The target was a DUF4974 domain-containing protein from Parabacteroides, and the binder was a nanobody of 125 residues. All structures and outcomes below were computed by a structural model; they are plausible predictions that nobody has tested at the bench. Residues are numbered sequentially along each chain as shown, not by an antibody numbering scheme.

Target sequence: MVFDNDCLADILISMEGRYNMDIECPRQFAASTRLSFTIRQESIEEVMEAMSLIAPIRYEIKKNKVYITPRK

Starting nanobody: QVQLVESGGGSVQAGGSLRLSCAASGNTVRFAAMGWFRQGPGKEREGVASILIIDGSPYYTDSVKGRFTISQDNAKNTIYLQMNSLKPEDTAMYFCAGVAADGDDTKTASLNLYWGRGTQVTVSS

In the starting model, CDR3 lay along a target strand. A109 and L111 made backbone H-bonds to the target's T38, and A109 also to its S36. The L111 side chain sat among the target's F37, E42, V47 and A50, while L113 rested on E46, E49 and A50. V99 and CDR1's A33 touched the target's L53. In CDR2, S50 H-bonded to the backbone of L53, L52 met the target's I54, and Y59 covered A55 and P56. Two framework salt bridges framed the site: R45 with the target's E49, and D62 with its R58. This was the first parent sequence.

## Trial 1: A109V + L111M

With A109V + L111M, predicted binding improved over the parent sequence. Both mutations sat in CDR3, on the stretch paired with the target strand. V109 kept the backbone H-bonds to the target's S36 and T38 and the contact with its I54. M111 kept its backbone H-bond to T38 and all of L111's side-chain neighbors, and also reached the target's M51. Slightly more nonpolar surface against a nonpolar patch probably helped, but the pair was not separated, so neither mutation could be credited alone. The double mutant became the parent sequence.

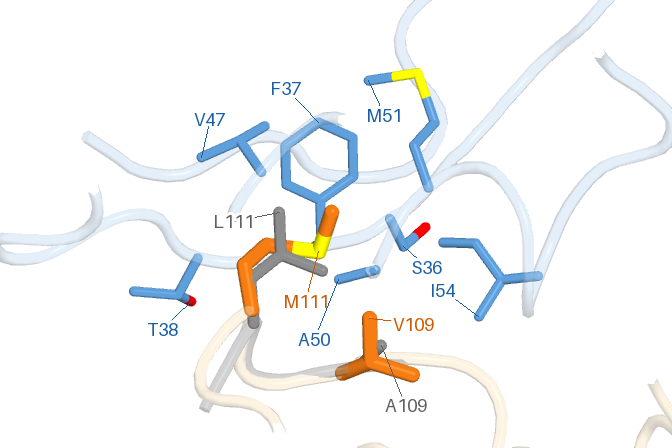
A109V and L111M in close-up, with the old side chains in gray, the new ones in orange and target residues including S36, F37, T38, V47 and M51 in blue. Here and below, any dashes link polar atoms that lie close in one sampled model; the text follows the consensus of the predictions, so the two can differ.

## Trial 2: M111S + L113N

For M111S + L113N, binding to the target was predicted to be lower. M111 had filled the space between the target's F37, E42, V47, A50 and M51, and L113 had lain against its E49 and A50. Both mutations replaced a nonpolar CDR3 side chain with a smaller or more polar one, and the model no longer settled on a trustworthy pose, so the new contacts could not be read. Polar groups were probably a poor match for this largely nonpolar patch, though the two positions were not tested apart. The parent sequence was unchanged.

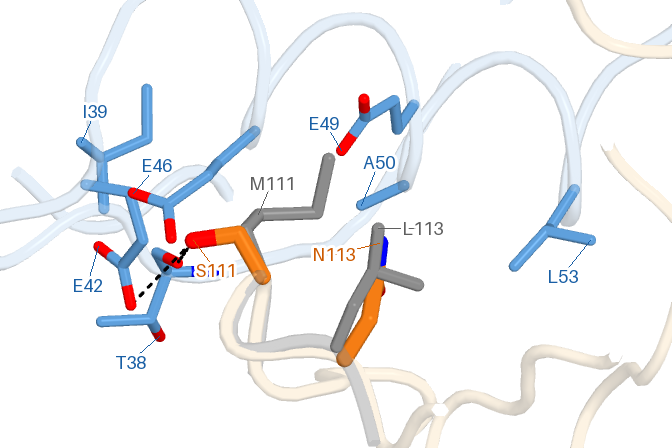
M111S and L113N in close-up, with target residues including T38, E42, E46, E49 and A50.

## Trial 3: G98S + N112D

Scoring G98S + N112D suggested unchanged binding to the target. G98, at the start of CDR3, had only grazed the target's L53, and S98 did the same. N112 had skimmed the target's E42; D112 placed a second negative charge near that glutamate. Like charges repel, yet the predicted cost did not show, perhaps because position 112 sat at the margin of the contact. The mutant was not carried forward.

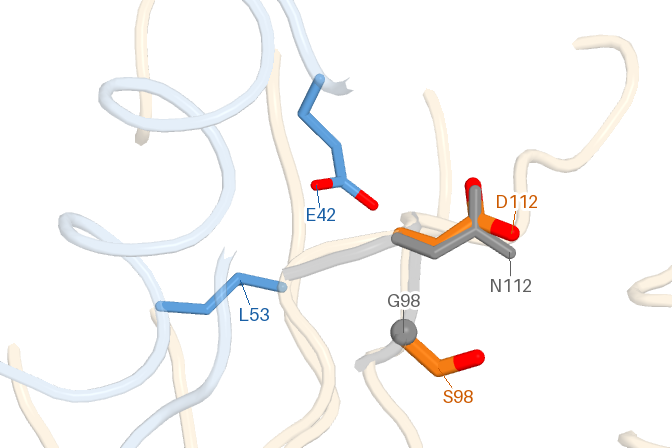
G98S and N112D in close-up, with the target's E42 and L53.

## Trial 4: G35P + L52P

With G35P + L52P, predicted binding deteriorated sharply versus the parent sequence. G35, in CDR1, had lightly touched the target's L53, and L52, in CDR2, had packed against the target's I54. With proline at both positions the model gave no dependable pose, so there were no new contacts to compare. Proline restricts the backbone, which may have disturbed the loops, but this mutant could not show which position mattered. The parent sequence stayed in place.

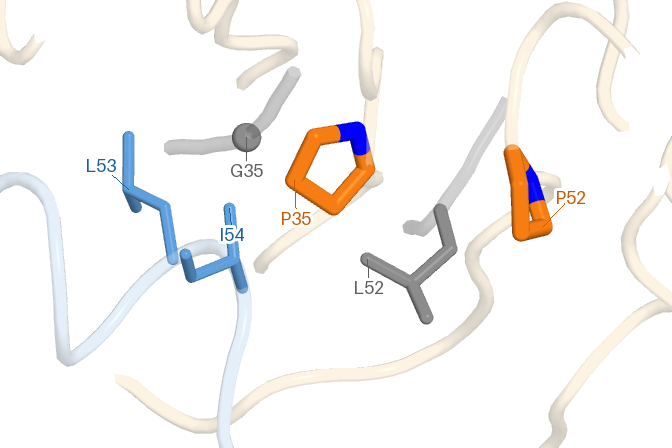
G35P and L52P in close-up, with the target's L53 and I54.

## Trial 5: P58T + T108I

For P58T + T108I, binding to the target was predicted to be higher. In CDR3, T108 had packed on the target's F37; I108 covered both F37 and S36. In CDR2, neither P58 nor T58 held a steady target contact, although nearby T61 gained an H-bond to the target's R58. D102 lost its H-bond to the target's T38. The larger nonpolar side chain at 108 was a likely contributor, but the mutations came together and T58 may have played a part. Both were carried forward into the new parent sequence.

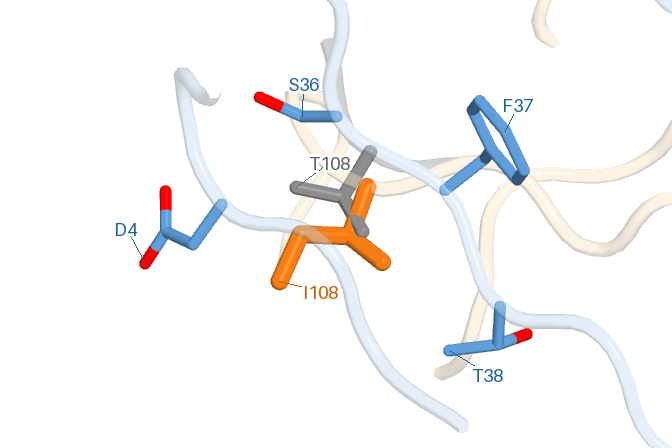
T108I in close-up, with the target's D4, S36, F37 and T38.

## Trial 6: S50R + S110E

Scoring S50R + S110E suggested poorer binding to the target. In CDR2, R50 preserved the H-bond to the backbone of the target's L53 and the packing on that residue. In CDR3, S110 had brushed the target's T38 and R40; E110 brushed only T38. The losses lay elsewhere: Y59 left the target's A55, T61 lost its H-bond to R58, and K65 no longer packed on K72. The much larger, charged arginine may have unsettled the CDR2 side of the interface, but the mutant did not separate its effect from that of E110. The parent sequence remained.

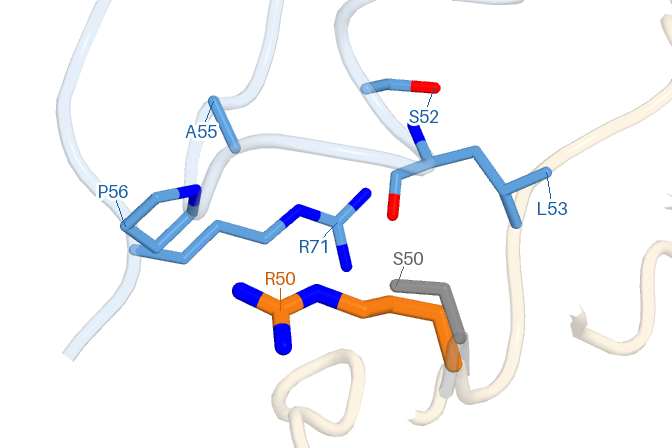
S50R in close-up, with target residues including L53, A55, P56 and R71.

## Trial 7: S110G

With S110G, predicted binding held steady versus the parent sequence. This CDR3 mutation removed a small polar side chain that had only brushed the target's T38 and R40, and G110 still came near T38. I108 gained packing on the target's D4, while T61 lost its H-bond to the target's R58. Since S110 had made only slight contact, losing its side chain probably cost little. The mutant was not adopted.

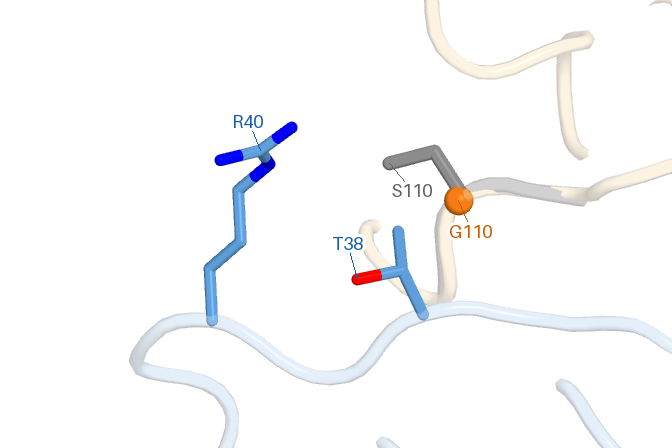
S110G in close-up, with the target's T38 and R40.

## Trial 8: L52P + A101R

For L52P + A101R, binding to the target was predicted to be higher. In CDR2, L52 had packed on the target's I54, whereas P52 only skimmed L53 and I54. R101, in CDR3, had no steady target contact, and neither had A101. Elsewhere, A33 gained packing on the target's I54 and V109 on its F37, while T61 lost its H-bond to R58. These mixed changes did not clearly explain the gain, and the two mutations were not separated. Both entered the parent sequence, so position 52 was now proline.

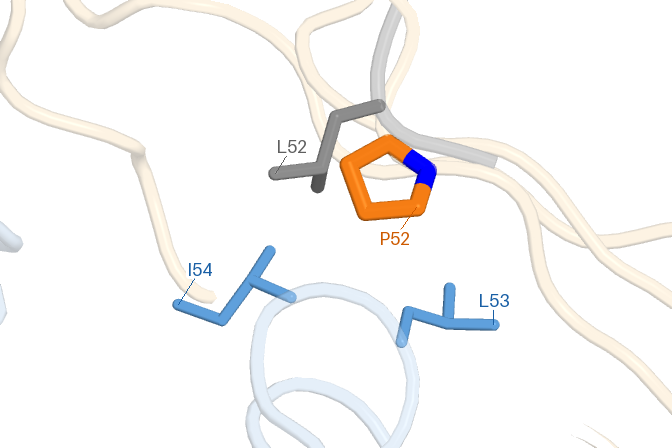
L52P in close-up, with the target's L53 and I54.

## Trial 9: G35V + Y59E

Scoring G35V + Y59E suggested much poorer binding to the target. G35 had made only a light CDR1 contact with the target's L53. Y59, in CDR2, had spread over the target's A55, P56 and R71. The model found no reliable pose for the mutant, so the fate of those contacts was unknown. Glutamate lacks tyrosine's aromatic surface, a plausible loss beside A55 and P56, but V35 could have contributed as well. The parent sequence did not change.

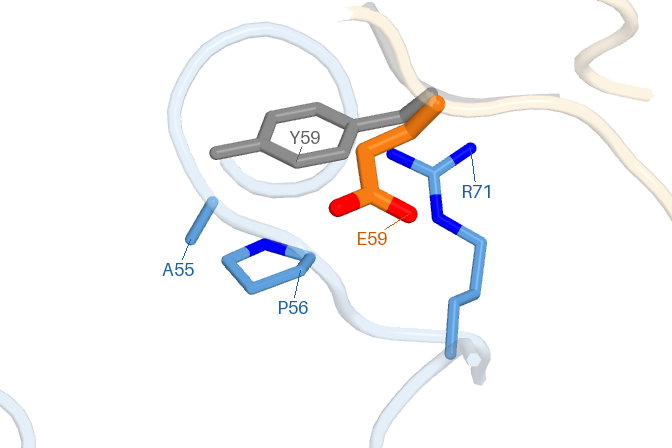
Y59E in close-up, laid onto the earlier design's pose, with the target's A55, P56 and R71.

## Trial 10: S57I + P52L

With S57I + P52L, predicted binding improved over the parent sequence. P52L restored the original CDR2 leucine, which again packed on the target's I54 where proline had only skimmed it. Position 57, also in CDR2, had no steady target contact as serine or as isoleucine. A33 lost its packing on the target's I54. Leucine's larger nonpolar side chain probably suited I54 better, but I57 arrived at the same time and may have shared in the effect. Both mutations were carried forward.

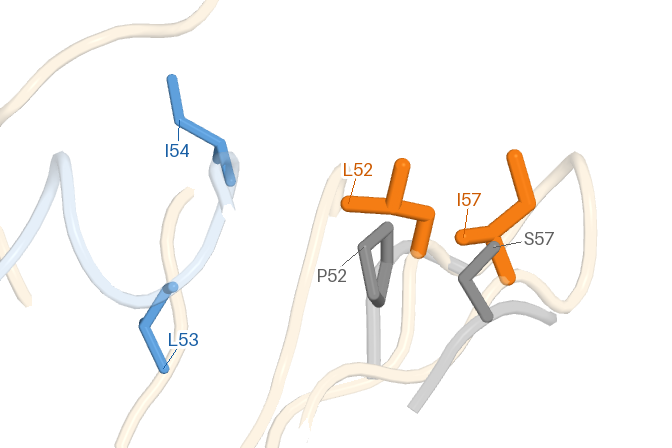
P52L and S57I in close-up, with the target's L53 and I54.

## Trial 11: N112T

For N112T, binding to the target was predicted to be lower. N112 had grazed the target's E42; T112 grazed both E42 and E46. Several contacts appeared: I108 gained a backbone H-bond to T38 and packing on the target's I54, and S110 gained an H-bond to E42. Against these, V99 left the target's A50, and D102 lost both its packing on T38 and its salt bridge with R40. Loss of that opposite-charge pairing may have outweighed the gains. The parent sequence kept N112.

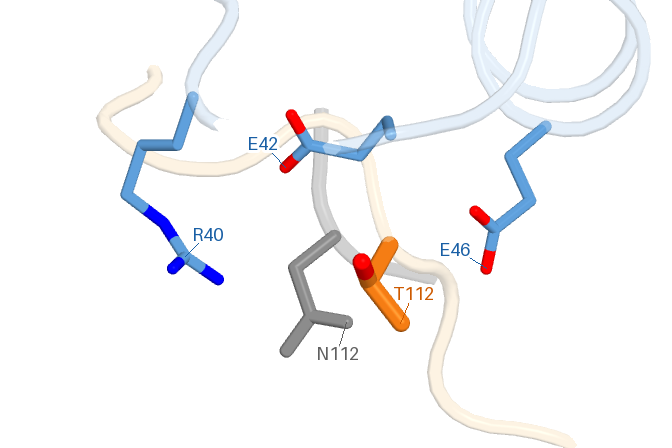
N112T in close-up, with the target's R40, E42 and E46.

## Trial 12: I54D

Scoring I54D suggested better binding to the target. The mutation was in the nanobody's CDR2, at a position with no steady target contact before or after the change. The only recorded gain was at M111, which now packed on the target's E42. That distant shift did not clearly explain the improvement, so the cause was left open. As a single mutation, however, I54D could be credited with the predicted gain, and it joined the parent sequence.

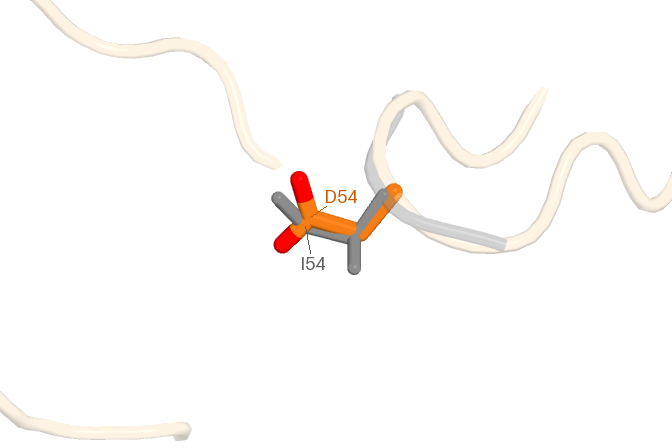
I54D in close-up, with no target residue near enough to be drawn.

## Trial 13: L113F

With L113F, predicted binding deteriorated sharply versus the parent sequence. In CDR3, L113 had packed on the target's E49 and A50; F113 kept both and added L53. V109 also gained packing on the target's F37, but the nanobody's own F37 lost its contact with E49. More contacts therefore did not bring better predicted binding. The bulkier aromatic ring may have been too large for this spot. L113 stayed in the parent sequence.

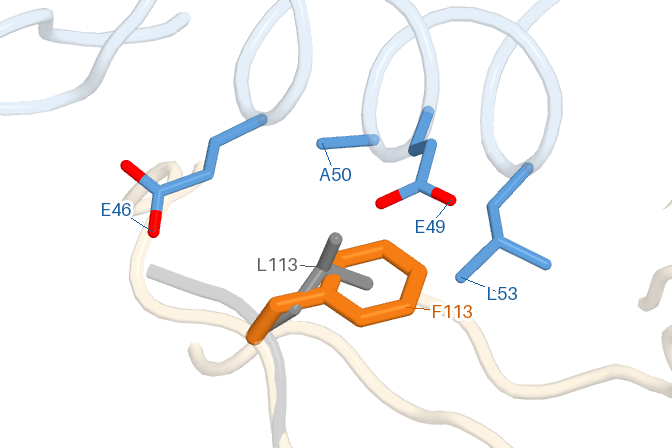
L113F in close-up, with the target's E46, E49, A50 and L53.

## Trial 14: A33I + Y59A

For A33I + Y59A, binding to the target was predicted to be far lower. In CDR1, I33 kept A33's contact with the target's L53 and added I54. In CDR2, Y59 had packed on the target's A55 and P56, while A59 only grazed R71. S50 also lost its H-bond and packing at L53, and L52 left the target's I54. V99 and V109 gained some nonpolar contacts, evidently not enough to compensate. Loss of the tyrosine's broad surface was a likely factor, though I33 could not be excluded. The parent sequence stood.

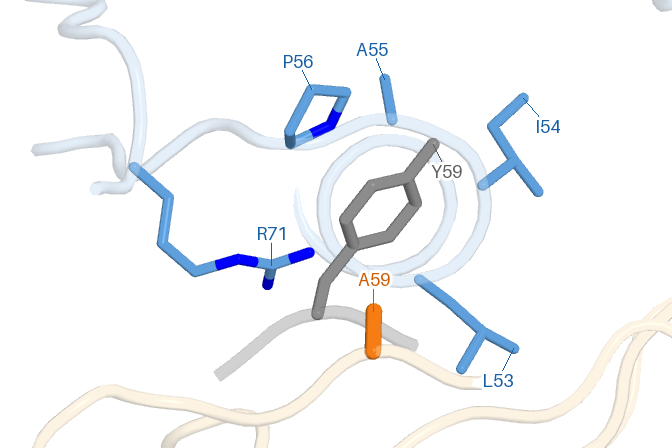
Y59A in close-up, with target residues including L53, A55, P56 and R71.

## Trial 15: V99W + D102E

Scoring V99W + D102E suggested much poorer binding to the target. Both positions were in CDR3. V99 had packed on the target's A50 and L53, and D102 had packed on T38 and formed a salt bridge with R40. The mutant had no pose firm enough to interpret. D102E kept the negative charge but lengthened the side chain, while V99W added a great deal of bulk; size may have been the problem, but the pair could not say at which position. Neither mutation was retained.

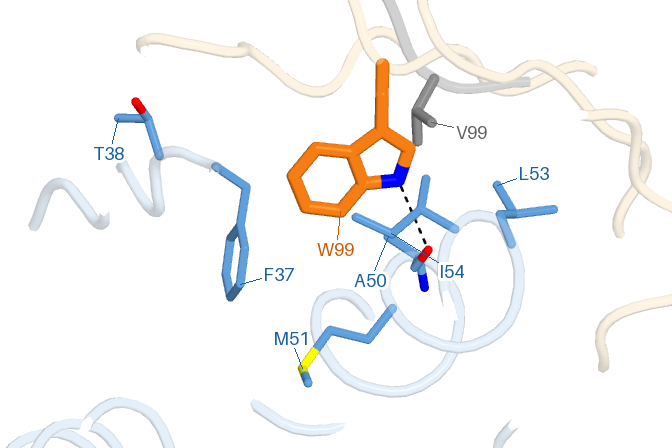
V99W in close-up, with target residues including F37, A50, L53 and I54.

## Trial 16: M34L + L113V

With M34L + L113V, predicted binding held steady versus the parent sequence. In CDR1, L34 grazed the target's L53 just as M34 had. In CDR3, V113 packed on the target's E49 and A50, the same neighbors as L113. Both mutations exchanged one nonpolar side chain for another, which probably explained the small effect. The parent sequence was left as it was.

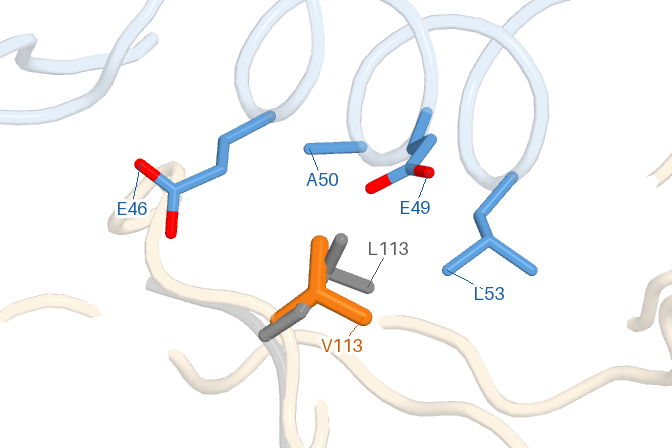
L113V in close-up, with the target's E46, E49, A50 and L53.

## The best design

The best design overall was the I54D mutant, predicted to bind far better than the starting nanobody. It carried A109V, L111M, P58T, T108I, A101R, S57I and I54D, with leucine at position 52 as at the start.

Final nanobody: QVQLVESGGGSVQAGGSLRLSCAASGNTVRFAAMGWFRQGPGKEREGVASILIDDGITYYTDSVKGRFTISQDNAKNTIYLQMNSLKPEDTAMYFCAGVARDGDDTKIVSMNLYWGRGTQVTVSS

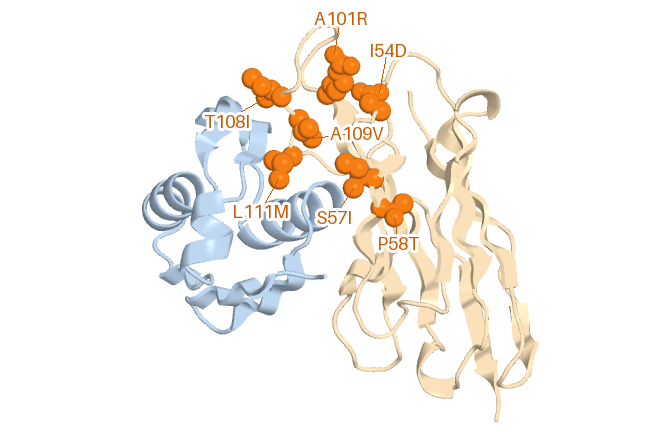
The whole final complex, with the target in pale blue, the binder in pale orange and the side chains that differ from the start as orange spheres.

## What this target wants from a binder

The predictions favored a CDR3 strand that pairs with the target's S36 and T38 through its backbone while turning nonpolar side chains toward the target. Isoleucine at 108, valine at 109 and methionine at 111 all appeared in improved mutants, though each arrived with a partner. Position 113 favored a mid-sized aliphatic: leucine and valine were predicted to be equivalent, while phenylalanine alone was strongly unfavorable. Serine at 111 with asparagine at 113 also did poorly, which argued against polar groups there without settling which one did the harm.

In CDR2, leucine at 52 suited the target's I54, although proline was tolerated in one pairing. Tyrosine at 59 was worth keeping over A55 and P56, since both mutants that replaced it fell sharply, each with a second mutation. Glycine at 35 deserved similar caution for the same reason. Aspartate at the binder's position 54 was favored on its own, without a contact to explain it.

V99 and D102 were best left alone, as their joint replacement fared badly. D102 could pair with the target's R40, while R45 and D62 faced its E49 and R58; those last two were never varied. At the margin, 110 accepted glycine, whereas threonine at 112 was unfavorable. Above all, the predictions favored side chains that fit over those that merely add contacts.